An arginine stands out on this face of the target, a bacterial pyridoxamine 5'-phosphate oxidase N-terminal domain-containing protein. It projects from a helix into a cluster of the starting binder's acidic side chains, beside a surface rich in phenylalanine and leucine. All structures and outcomes described here are computed predictions, untested by experiment.

Target sequence: MTSEIEENGPLNPEEVATRAVDLIDNQNTMTLATSDGQSAWAAPVYYVYVRAAFYFFSDPGSRHIQEGLTTGRSSAAIHAPSIEWRDICGVQMSGKIERIPLGREAASAFSAYLKKYPFCKDFFSPGSVLNLETFSGQFKAKLYKFIPERVLYQDNRIKFGHRELVDLSAG

Starting minibinder, 68 residues: MSPSKQIYAKYLYYFLVMEAEDEGHKLSPKQIKAIYNAVVDYVDNNDDDDDDDDDIDDLMDIVEDILQ

Folding the sequences together gives this model.
């Protein structure tokens, strides 16, 4: 059903937030966008969404981390795959990237990340020796979060061209 | 504990030790063993997808005490 002529109003914010969070929970990667002021950069990351923030691992020397931390600005996009334009949905976000130091937040995010991505358990295959030295030598990524400040939800299934600002914490 | 829990415990333990050393903590063998035991106990007492933050908070209270 479309919310066109006889619709008495838009979807309530909680319903839209629920749809946006459902989309986010069903995807695995997001594309971070950053800039050095002269050119833009885009980098995909595997994320876990916890309490209105997106946690991911990246090499501290990567361009998206260096630009995100230096400028204090980043954007992100998540979309569900579709070959049909009437089914296009996704989120576009602006916000910032922060390093997550050791603590409750880091431990909780790391735990959630391992639960979402079982392939991390296979990262050190049965034939590899797993110890602290091997782990630290192979796992050079650090934990960061993307904190959204503006979130735009797009969903053509509601209405062609439907776009709405959302508060992800409402969902 | 199950093999998948053993692997999860190892990764969580390595992560905590690595992050502590990265932040400048100089861990003794006694501290490393204490962190390992705390993580194993935490994982052993958390059976399913119950993502109760209080449980991880209790682990991190113990870890913070060990790092002092």
């Amino acid at each position: 059903m479309t919310s066109e002529i006889e619709e008495n109003g838009p979807l309530n914010p909680e319903e839209v937030a629920t749809r946006a969070v459902d989309l986010i929970d069903n995807q695995n990667t997001m594309t971070l966008a950053t800039s050095d002021g002269q050119s833009a950069w885009a980098a995909p990351v595997y994320y876990v969404y916890v309490r209105a923030a997106f946690y991911f691992f990246s090499d501290p020397g990567s361009r998206h981390i260096q630009e995100g931390l230096t400028t204090g600005r980043s954007s992100a996009a998540i979309h569900a795959p579709s070959i049909e334009w009437r089914d296009i949905c996704g989120v576009q976000m602006s916000g910032k990237i922060e390093r997550i130091p050791l603590g409750r937040e880091a431990a909780s995010a790391f735990s959630a990340y391992l639960k979402k991505y079982p392939f991390c358990k296979d990262f050190f295959s049965p034939g590899s020796v797993l110890n602290l030295e091997t782990f630290s030598g192979q796992f050079k990524a650090k934990l960061y979060k993307f904190i959204p400040e503006r979130v735009l939800y797009q969903d053509n299934r509601i209405k062609f061209g439907h776009r709405e600002l959302v508060d992800l914490s409402a969902g | 504990m199950s093999p998948s829990k053993q692997i999860y415990a190892k990764y969580l333990y390595y992560f905590l030790v690595m992050e502590a050393e990265d932040e400048g903590h100089k861990l003794s063998p006694k501290q490393i063993k204490a962190i390992y035991n705390a993580v194993v106990d935490y994982v052993d007492n958390n059976d399913d997808d119950d993502d109760d933050d209080d449980d991880i908070d209790d682990l991190m209270d113990i870890v913070e005490d060990i790092l002092q």

The binder's first helix lies along the hydrophobic surface that includes the target's Phe110, Leu114 and Phe135, while its third helix meets that arginine, Arg104. Each variant is made from the baseline, the best design so far, and compared with it.

## Variant 1: Y11F and M60I

Y11F in helix 1 and M60I in helix 3 together score far below the baseline. The binder's Tyr11 originally nestles among the target's Phe110, Leu114 and Phe124, and its Met60 covers target Gly103, Arg104 and Ala107. Removing a hydroxyl and introducing a branched side chain look like modest changes, yet no reliable complex emerges, and either could be responsible.

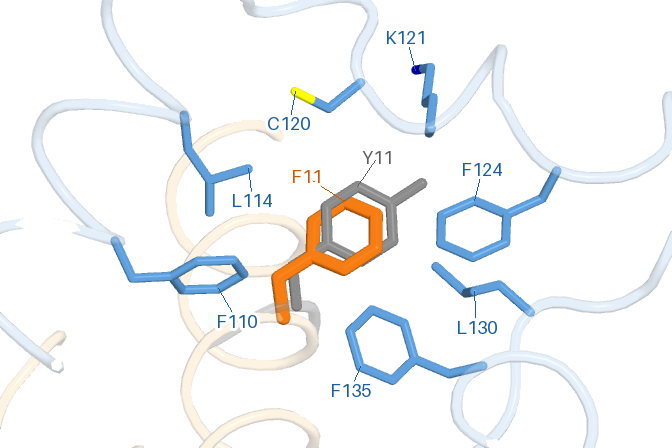
Y11F, with the old side chain in gray, the new one in orange, and target residues including Phe110, Leu114 and Phe124 in blue. The close-ups each come from a single predicted structure, whose polar contacts are dashed; the text follows the consensus of the predictions, so the two can differ.

## Variant 2: F15M and I56F

Combining F15M in helix 1 with I56F in helix 3 is predicted to weaken binding greatly. In the baseline, binder Phe15 fits against the target's Phe57, Ala106 and Phe110, and binder Ile56 rests on target Ala107 and Ser108. Losing one ring may leave a gap and adding another may crowd the helix, but the variant cannot be placed reliably enough to tell.

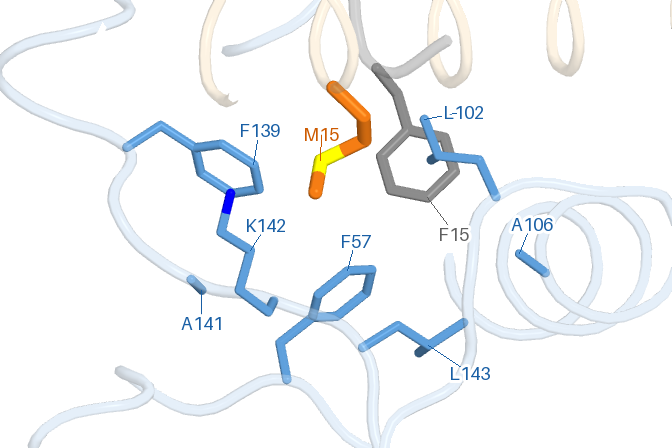
F15M, shown with the target's Phe57, Leu102 and Ala106.

## Variant 3: Y8T, A20W and E23Y

The helix 1 mutations Y8T, A20W and E23Y have a strongly negative predicted effect. The binder's Tyr8 normally hydrogen-bonds to target Ser111, and its Glu23 to the backbone of target Leu102, a residue that binder Ala20 only grazes. The mutations put both bonds at risk while adding considerable bulk near Leu102. The resulting binding mode is uncertain.

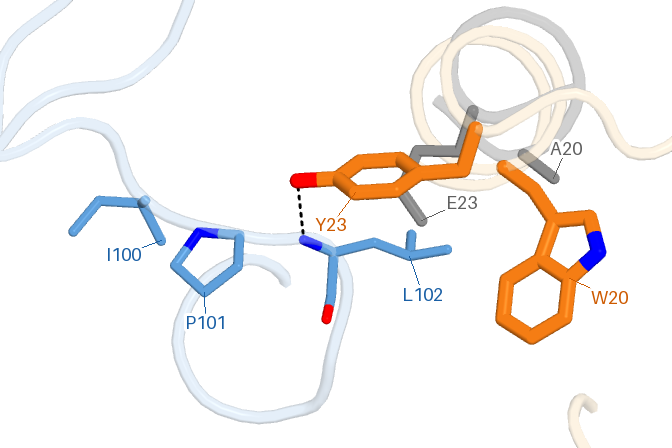
E23Y and A20W beside the target's Ile100, Pro101 and Leu102.

## Variant 4: Y8Q and A20L

With Y8Q and A20L, the design is far inferior by the score and has no convincing placement on the target. Glutamine can form hydrogen bonds but lacks the ring that binder Tyr8 lays against target Leu114. Leucine also needs more room than alanine beside target Leu102. Lost packing and crowding are both plausible causes.

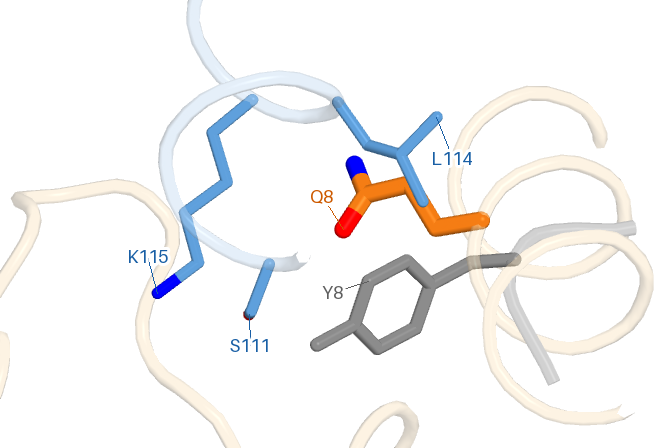
Y8Q near the target's Ser111, Leu114 and Lys115.

## Variant 5: D48N, M60E and L67A

D48N in a loop, with M60E and L67A in helix 3, is predicted to impair binding severely. The binder's Asp48 and Leu67 only brush the target's Lys115 and Leu102, respectively. Suspicion therefore falls on M60E, which puts a charge where methionine lies against target Gly103 and Ala107. Without a trustworthy complex or a single mutant, that remains an inference.

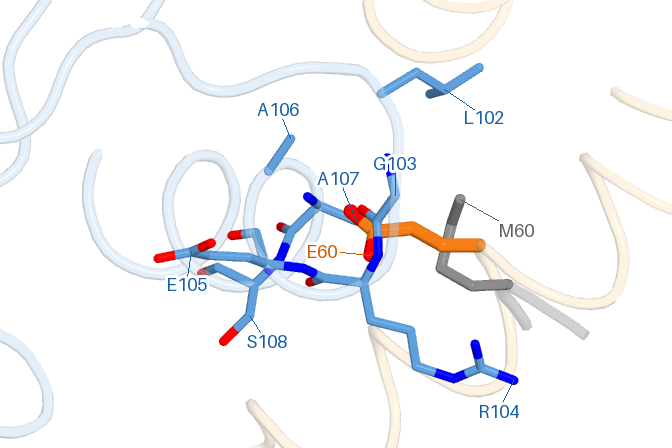
M60E, overlaid on the baseline's pose, with the target's Gly103, Arg104 and Ala107.

## Variant 6: L16Y and D50Q

L16Y in helix 1 and D50Q in the loop score far below the baseline. Binder Leu16 only skims the target's Leu102 and Ala107, and binder Asp50 hardly reaches target Lys115. These light contacts do not explain why the variant lacks a dependable bound structure.

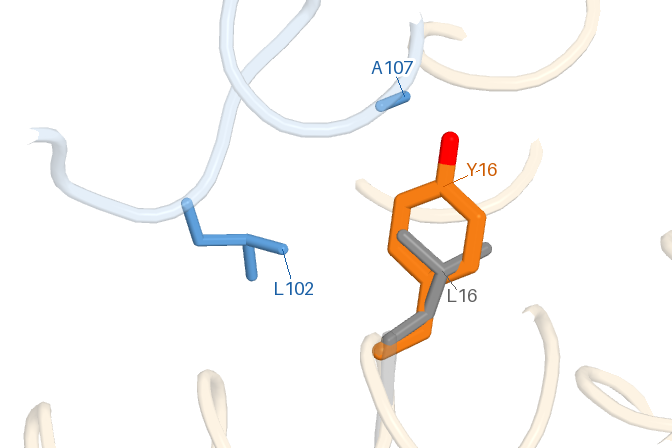
L16Y alongside the target's Leu102 and Ala107.

## Variant 7: E23K and D53N

The predicted effect of E23K in helix 1 and D53N in helix 3 is negative. The binder's Lys23 still leans on target Leu102 but loses glutamate's hydrogen bond to its backbone. Binder Asn53, being neutral, gives up the salt bridge to target Arg51. Either loss may contribute.

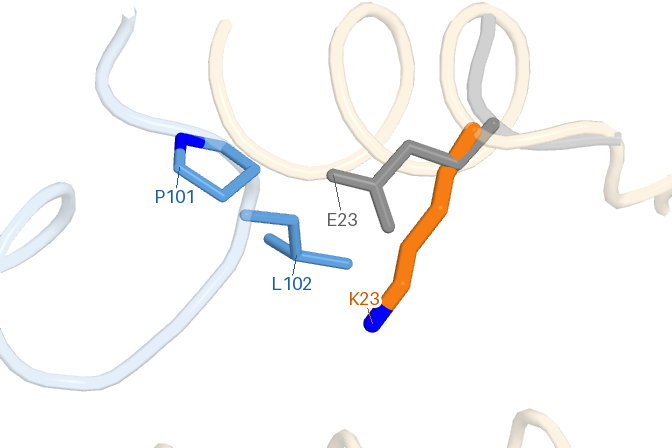
E23K next to the target's Pro101 and Leu102.

## Variant 8: K10I and Y14L

K10I and Y14L, both in helix 1, are predicted to weaken binding sharply. In the baseline, binder Lys10 touches target Leu130, while binder Tyr14 hydrogen-bonds to that residue's backbone and covers target Leu132 and Phe135. Both replacements are hydrophobic, like the patch, yet no clear binding mode appears. Matching the polarity of a surface is apparently not enough.

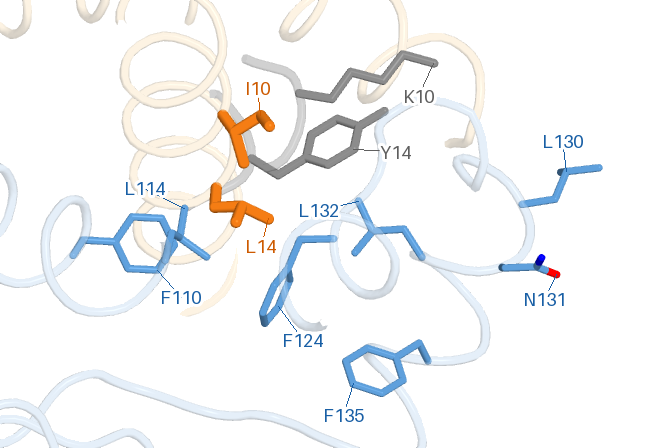
Y14L and K10I with the target's Leu130, Leu132 and Phe135.

## Variant 9: Y8L and D61W

Y8L in helix 1 paired with D61W in helix 3 is inferior by the score. Binder Leu8 keeps contact with target Leu114 but loses both the packing and the hydrogen bond at target Ser111. Binder Trp61 finds no lasting partner in place of aspartate's salt bridge to target Arg104. The binder's Asp53 now pairs with that arginine, apparently without making up the difference.

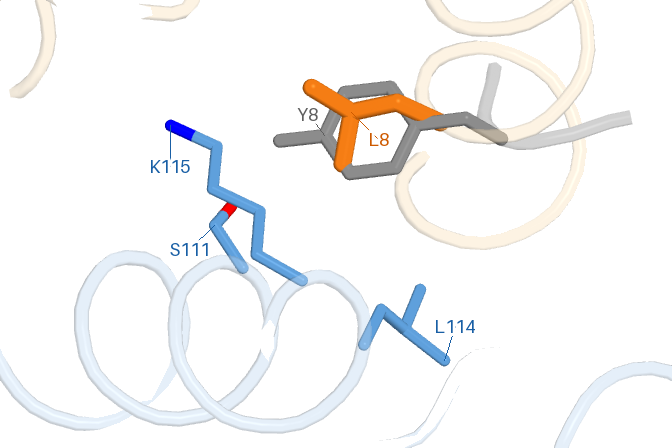
Y8L, shown with the target's Ser111, Leu114 and Lys115.

## Variant 10: D53Y and E64Q

The helix 3 mutations D53Y and E64Q leave the score essentially unchanged, so the starting design remains the baseline. Salt bridges to the target's Arg51 and Arg104 give way to glancing contacts, from binder Tyr53 to target Ser108 and from binder Gln64 to target Leu102 and Gly103. These bridges seem dispensable, perhaps because water competes well for charged groups at a protein's surface.

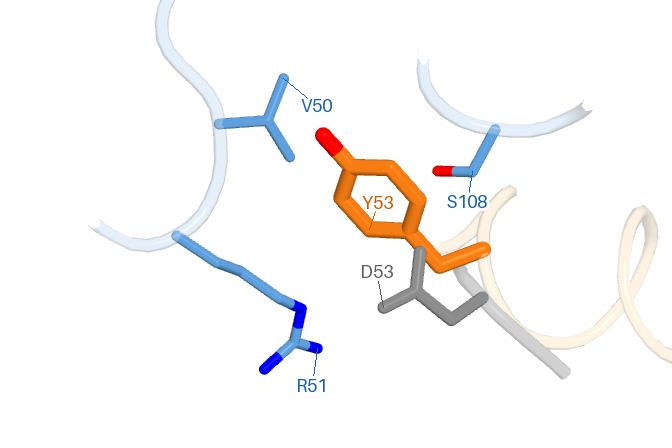
D53Y near the target's Val50, Arg51 and Ser108.

## Variant 11: Y11S and Y14M

Y11S and Y14M in helix 1 are predicted to improve binding, and both enter the baseline. Binder Ser11 still touches the target's Phe110, Leu114 and Phe124, but no longer reaches its Lys121, Leu130 or Phe135. Binder Met14 loses the backbone hydrogen bond to Leu130, keeps target Leu132 and Phe135, and adds Phe124. Farther along, binder Asp22 gains packing against target Lys142.

Replacing two bulky rings with a small side chain and a flexible one may let the helix settle more comfortably, though neither mutation can be credited alone.

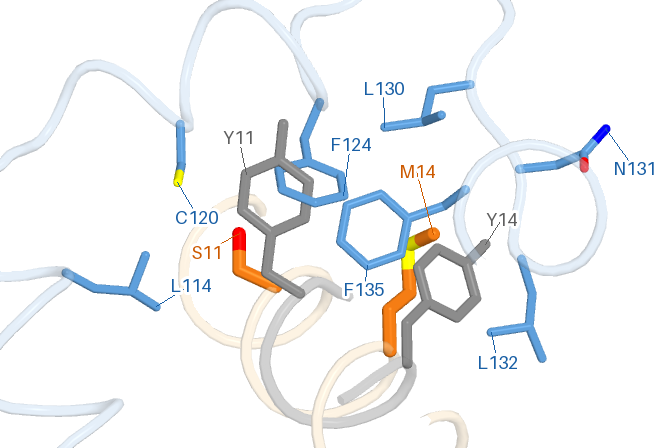
Y11S and Y14M among the target's Leu114, Phe124, Leu132 and Phe135.

## Variant 12: L12F, E19Y and E21G

L12F, E19Y and E21G, all in helix 1, score below the new baseline. Binder Phe12 adds contact with target Ala107, while binder Ser11 loses target Phe110. Binder Tyr19 trades a salt bridge with the target's Arg99 for hydrogen bonds to the backbone of its Ile100 and Leu143. E21G removes only a faint contact with target Ser136, but glycine tends to destabilize helices. The lost charge pairing or a looser helix may outweigh the new contacts.

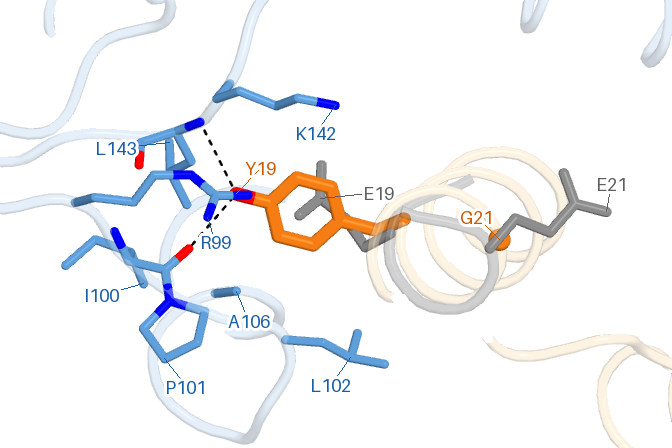
E19Y and E21G with the target's Arg99, Ile100, Lys142 and Leu143.

## Variant 13: M18H and E23D

M18H and E23D in helix 1 are predicted to impair binding. The binder's more polar His18 retains target Phe135 but loses methionine's contact with target Phe139. Binder Asp23 preserves the backbone hydrogen bond to target Leu102 but, being shorter than glutamate, no longer lies against that residue. Thinner packing at either position could explain the result.

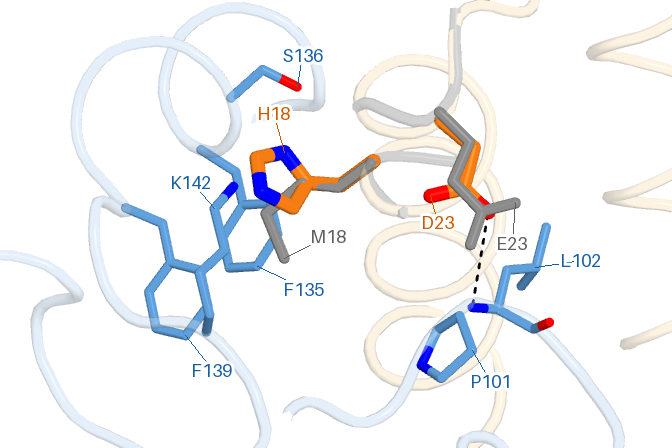
M18H and E23D beside the target's Leu102, Phe135 and Phe139.

## Variant 14: F15I and M60D

F15I in helix 1 and M60D in helix 3 have a large negative predicted effect, leaving the complex unresolved. Isoleucine cannot reproduce the flat ring that meets the target's Phe57 and Phe110. Aspartate puts a short, charged side chain where methionine spans target Leu102, Gly103, Arg104 and Ala107. Every variant so far that alters either position has fared very badly, although always with another mutation present.

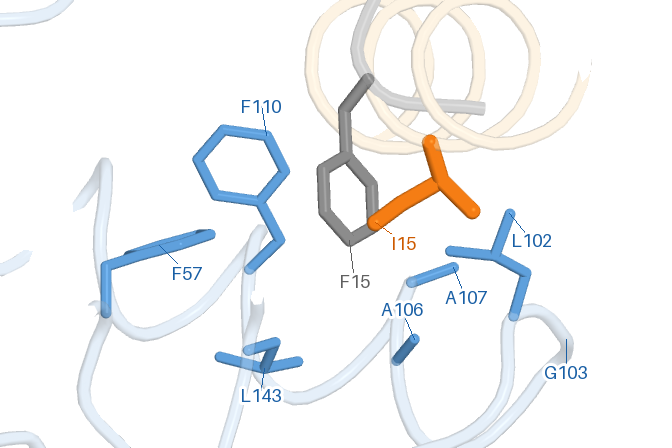
F15I among the target's Phe57, Ala106 and Phe110.

## Variant 15: Y8R and V17Y

A design carrying Y8R and V17Y in helix 1 is inferior by the score. Binder Arg8 makes no stable contact, abandoning the target's Ser111 and Leu114, while binder Tyr17 touches target Leu132 as valine does. The binder's Tyr13 and Met18 gain contacts with target Leu132 and Ser136, respectively, and its Asp22 loses packing against target Lys142. The vacated patch at Leu114 is a plausible source of the cost.

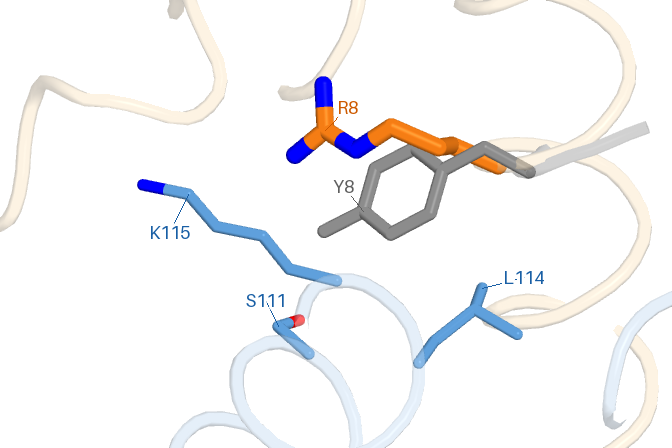
Y8R next to the target's Ser111, Leu114 and Lys115.

## Variant 16: S11V and D53K

S11V in helix 1 and D53K in helix 3 score far below the baseline. Binder Val11 meets the target's Phe110, Leu114 and Phe124 just as serine does, and binder Lys53 loses the salt bridge to target Arg51. Variant 10 tolerates losing that bridge, so the contacts alone do not explain so large a drop. Lysine may be repelled by nearby target arginines, or branched valine may fit poorly.

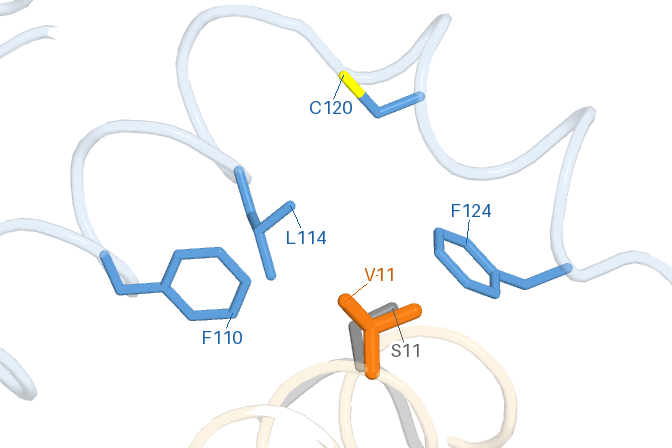
S11V with the target's Phe110, Leu114, Cys120 and Phe124.

## Variant 17: Y8F and L16I

Y8F and L16I in helix 1 are superior by the score and are carried forward. Binder Phe8 keeps a ring against the target's Ser111 and Leu114 without the hydrogen bond, suggesting that the ring matters more than the hydroxyl. Binder Ile16 turns a marginal touch on target Leu102 into proper packing.

Elsewhere, binder Met18 gains target Ser136, binder Asp22 loses packing against target Lys142, and binder Asp57 loses its salt bridge to target Arg104. A closer hydrophobic fit may outweigh those losses, but each mutation's share is unknown.

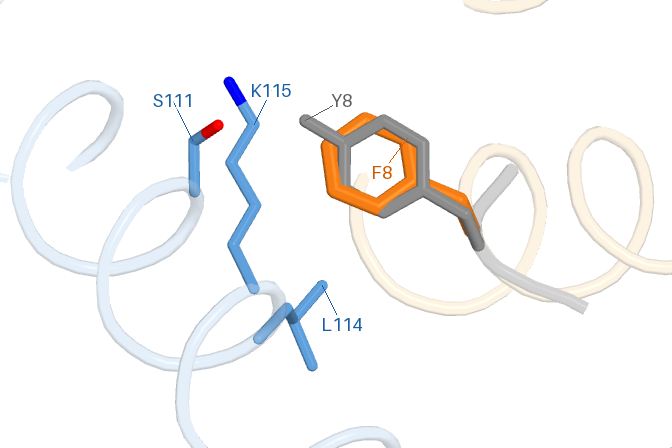
Y8F alongside the target's Ser111, Leu114 and Lys115.

## Variant 18: Y13W and A20V

Y13W and A20V in helix 1 are predicted to weaken binding greatly, and no credible complex results. The binder's Tyr13 and Ala20 only graze target Leu132 and Leu102, respectively, so lost contacts explain little. Tryptophan, leucine and now valine at binder position 20 all accompany large drops, hinting that space there is limited, although none is tested alone.

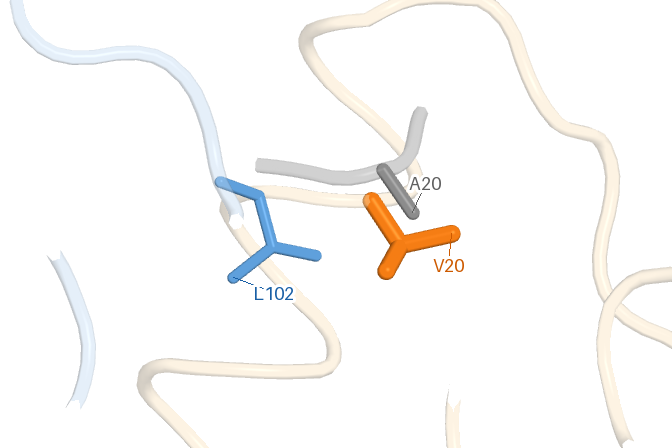
A20V beside the target's Leu102.

## Variant 19: M18I, E21R and D57N

M18I and E21R in helix 1, with D57N in helix 3, are predicted to strengthen binding, and all three are kept. Binder Ile18 retains the target's Phe135 and Ser136 and also reaches its Leu132. Binder Arg21 forms a salt bridge with target Glu133, whereas the like-charged glutamate has no steady partner. Binder Asn57 rests against target Arg104 as aspartate does. The added packing and the new charge pair may both help.

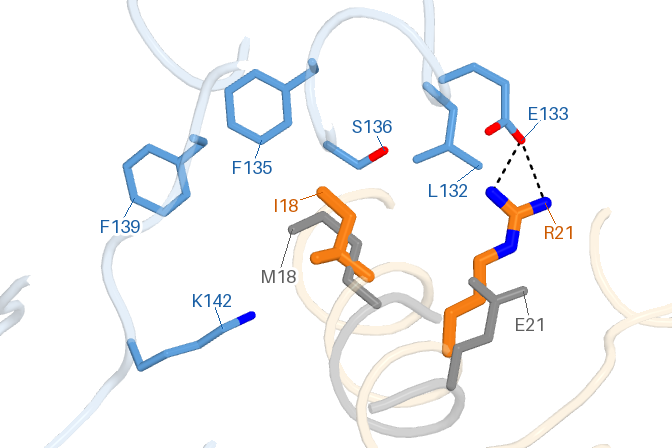
M18I and E21R with the target's Leu132, Glu133, Phe135 and Ser136.

## The resulting design

Variant 19 is the best design overall. It carries Y8F, Y11S, Y14M, L16I, M18I, E21R and D57N, scores far above the start, and has a confidently predicted interface.

Final sequence: MSPSKQIFAKSLYMFIVIEARDEGHKLSPKQIKAIYNAVVDYVDNNDDDDDDDDDINDLMDIVEDILQ

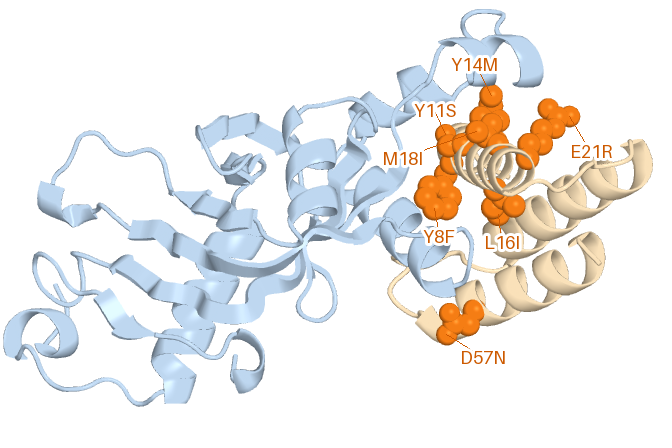
The final complex, with the target in pale blue, the binder in pale orange, and side chains that differ from the start as orange spheres.

## What this target wants

The predictions favor a helix with a closely fitted hydrophobic face, though preferences at single positions are inferred from mutations made in groups. On the binder, that means aromatic rings at position 8, against target Ser111 and Leu114, and at position 15, against target Phe57 and Phe110. Between them, a small serine at 11 with a flexible methionine at 14 is preferred to a pair of tyrosines. Isoleucines at 16 and 18 suit target Leu102 and the patch around target Phe135, respectively. On helix 3, the binder's unbranched Met60 covers the target surface around Gly103 and Ala107.

Around this core, the favored design has complementary polar groups. Binder Glu19 and Asp22 face the target's Arg99 and Lys142, binder Glu23 reaches the backbone of target Leu102, binder Arg21 pairs with target Glu133, and binder Asp61 pairs with target Arg104. The salt bridges from binder positions 53, 57 and 64 appear more expendable.

In the binder, the predictions argue against removing the ring at 8 or 15, putting a charge or branching at 60, enlarging Ala20, shortening or reversing the charge of Glu23, and combining valine at 11 with lysine at 53.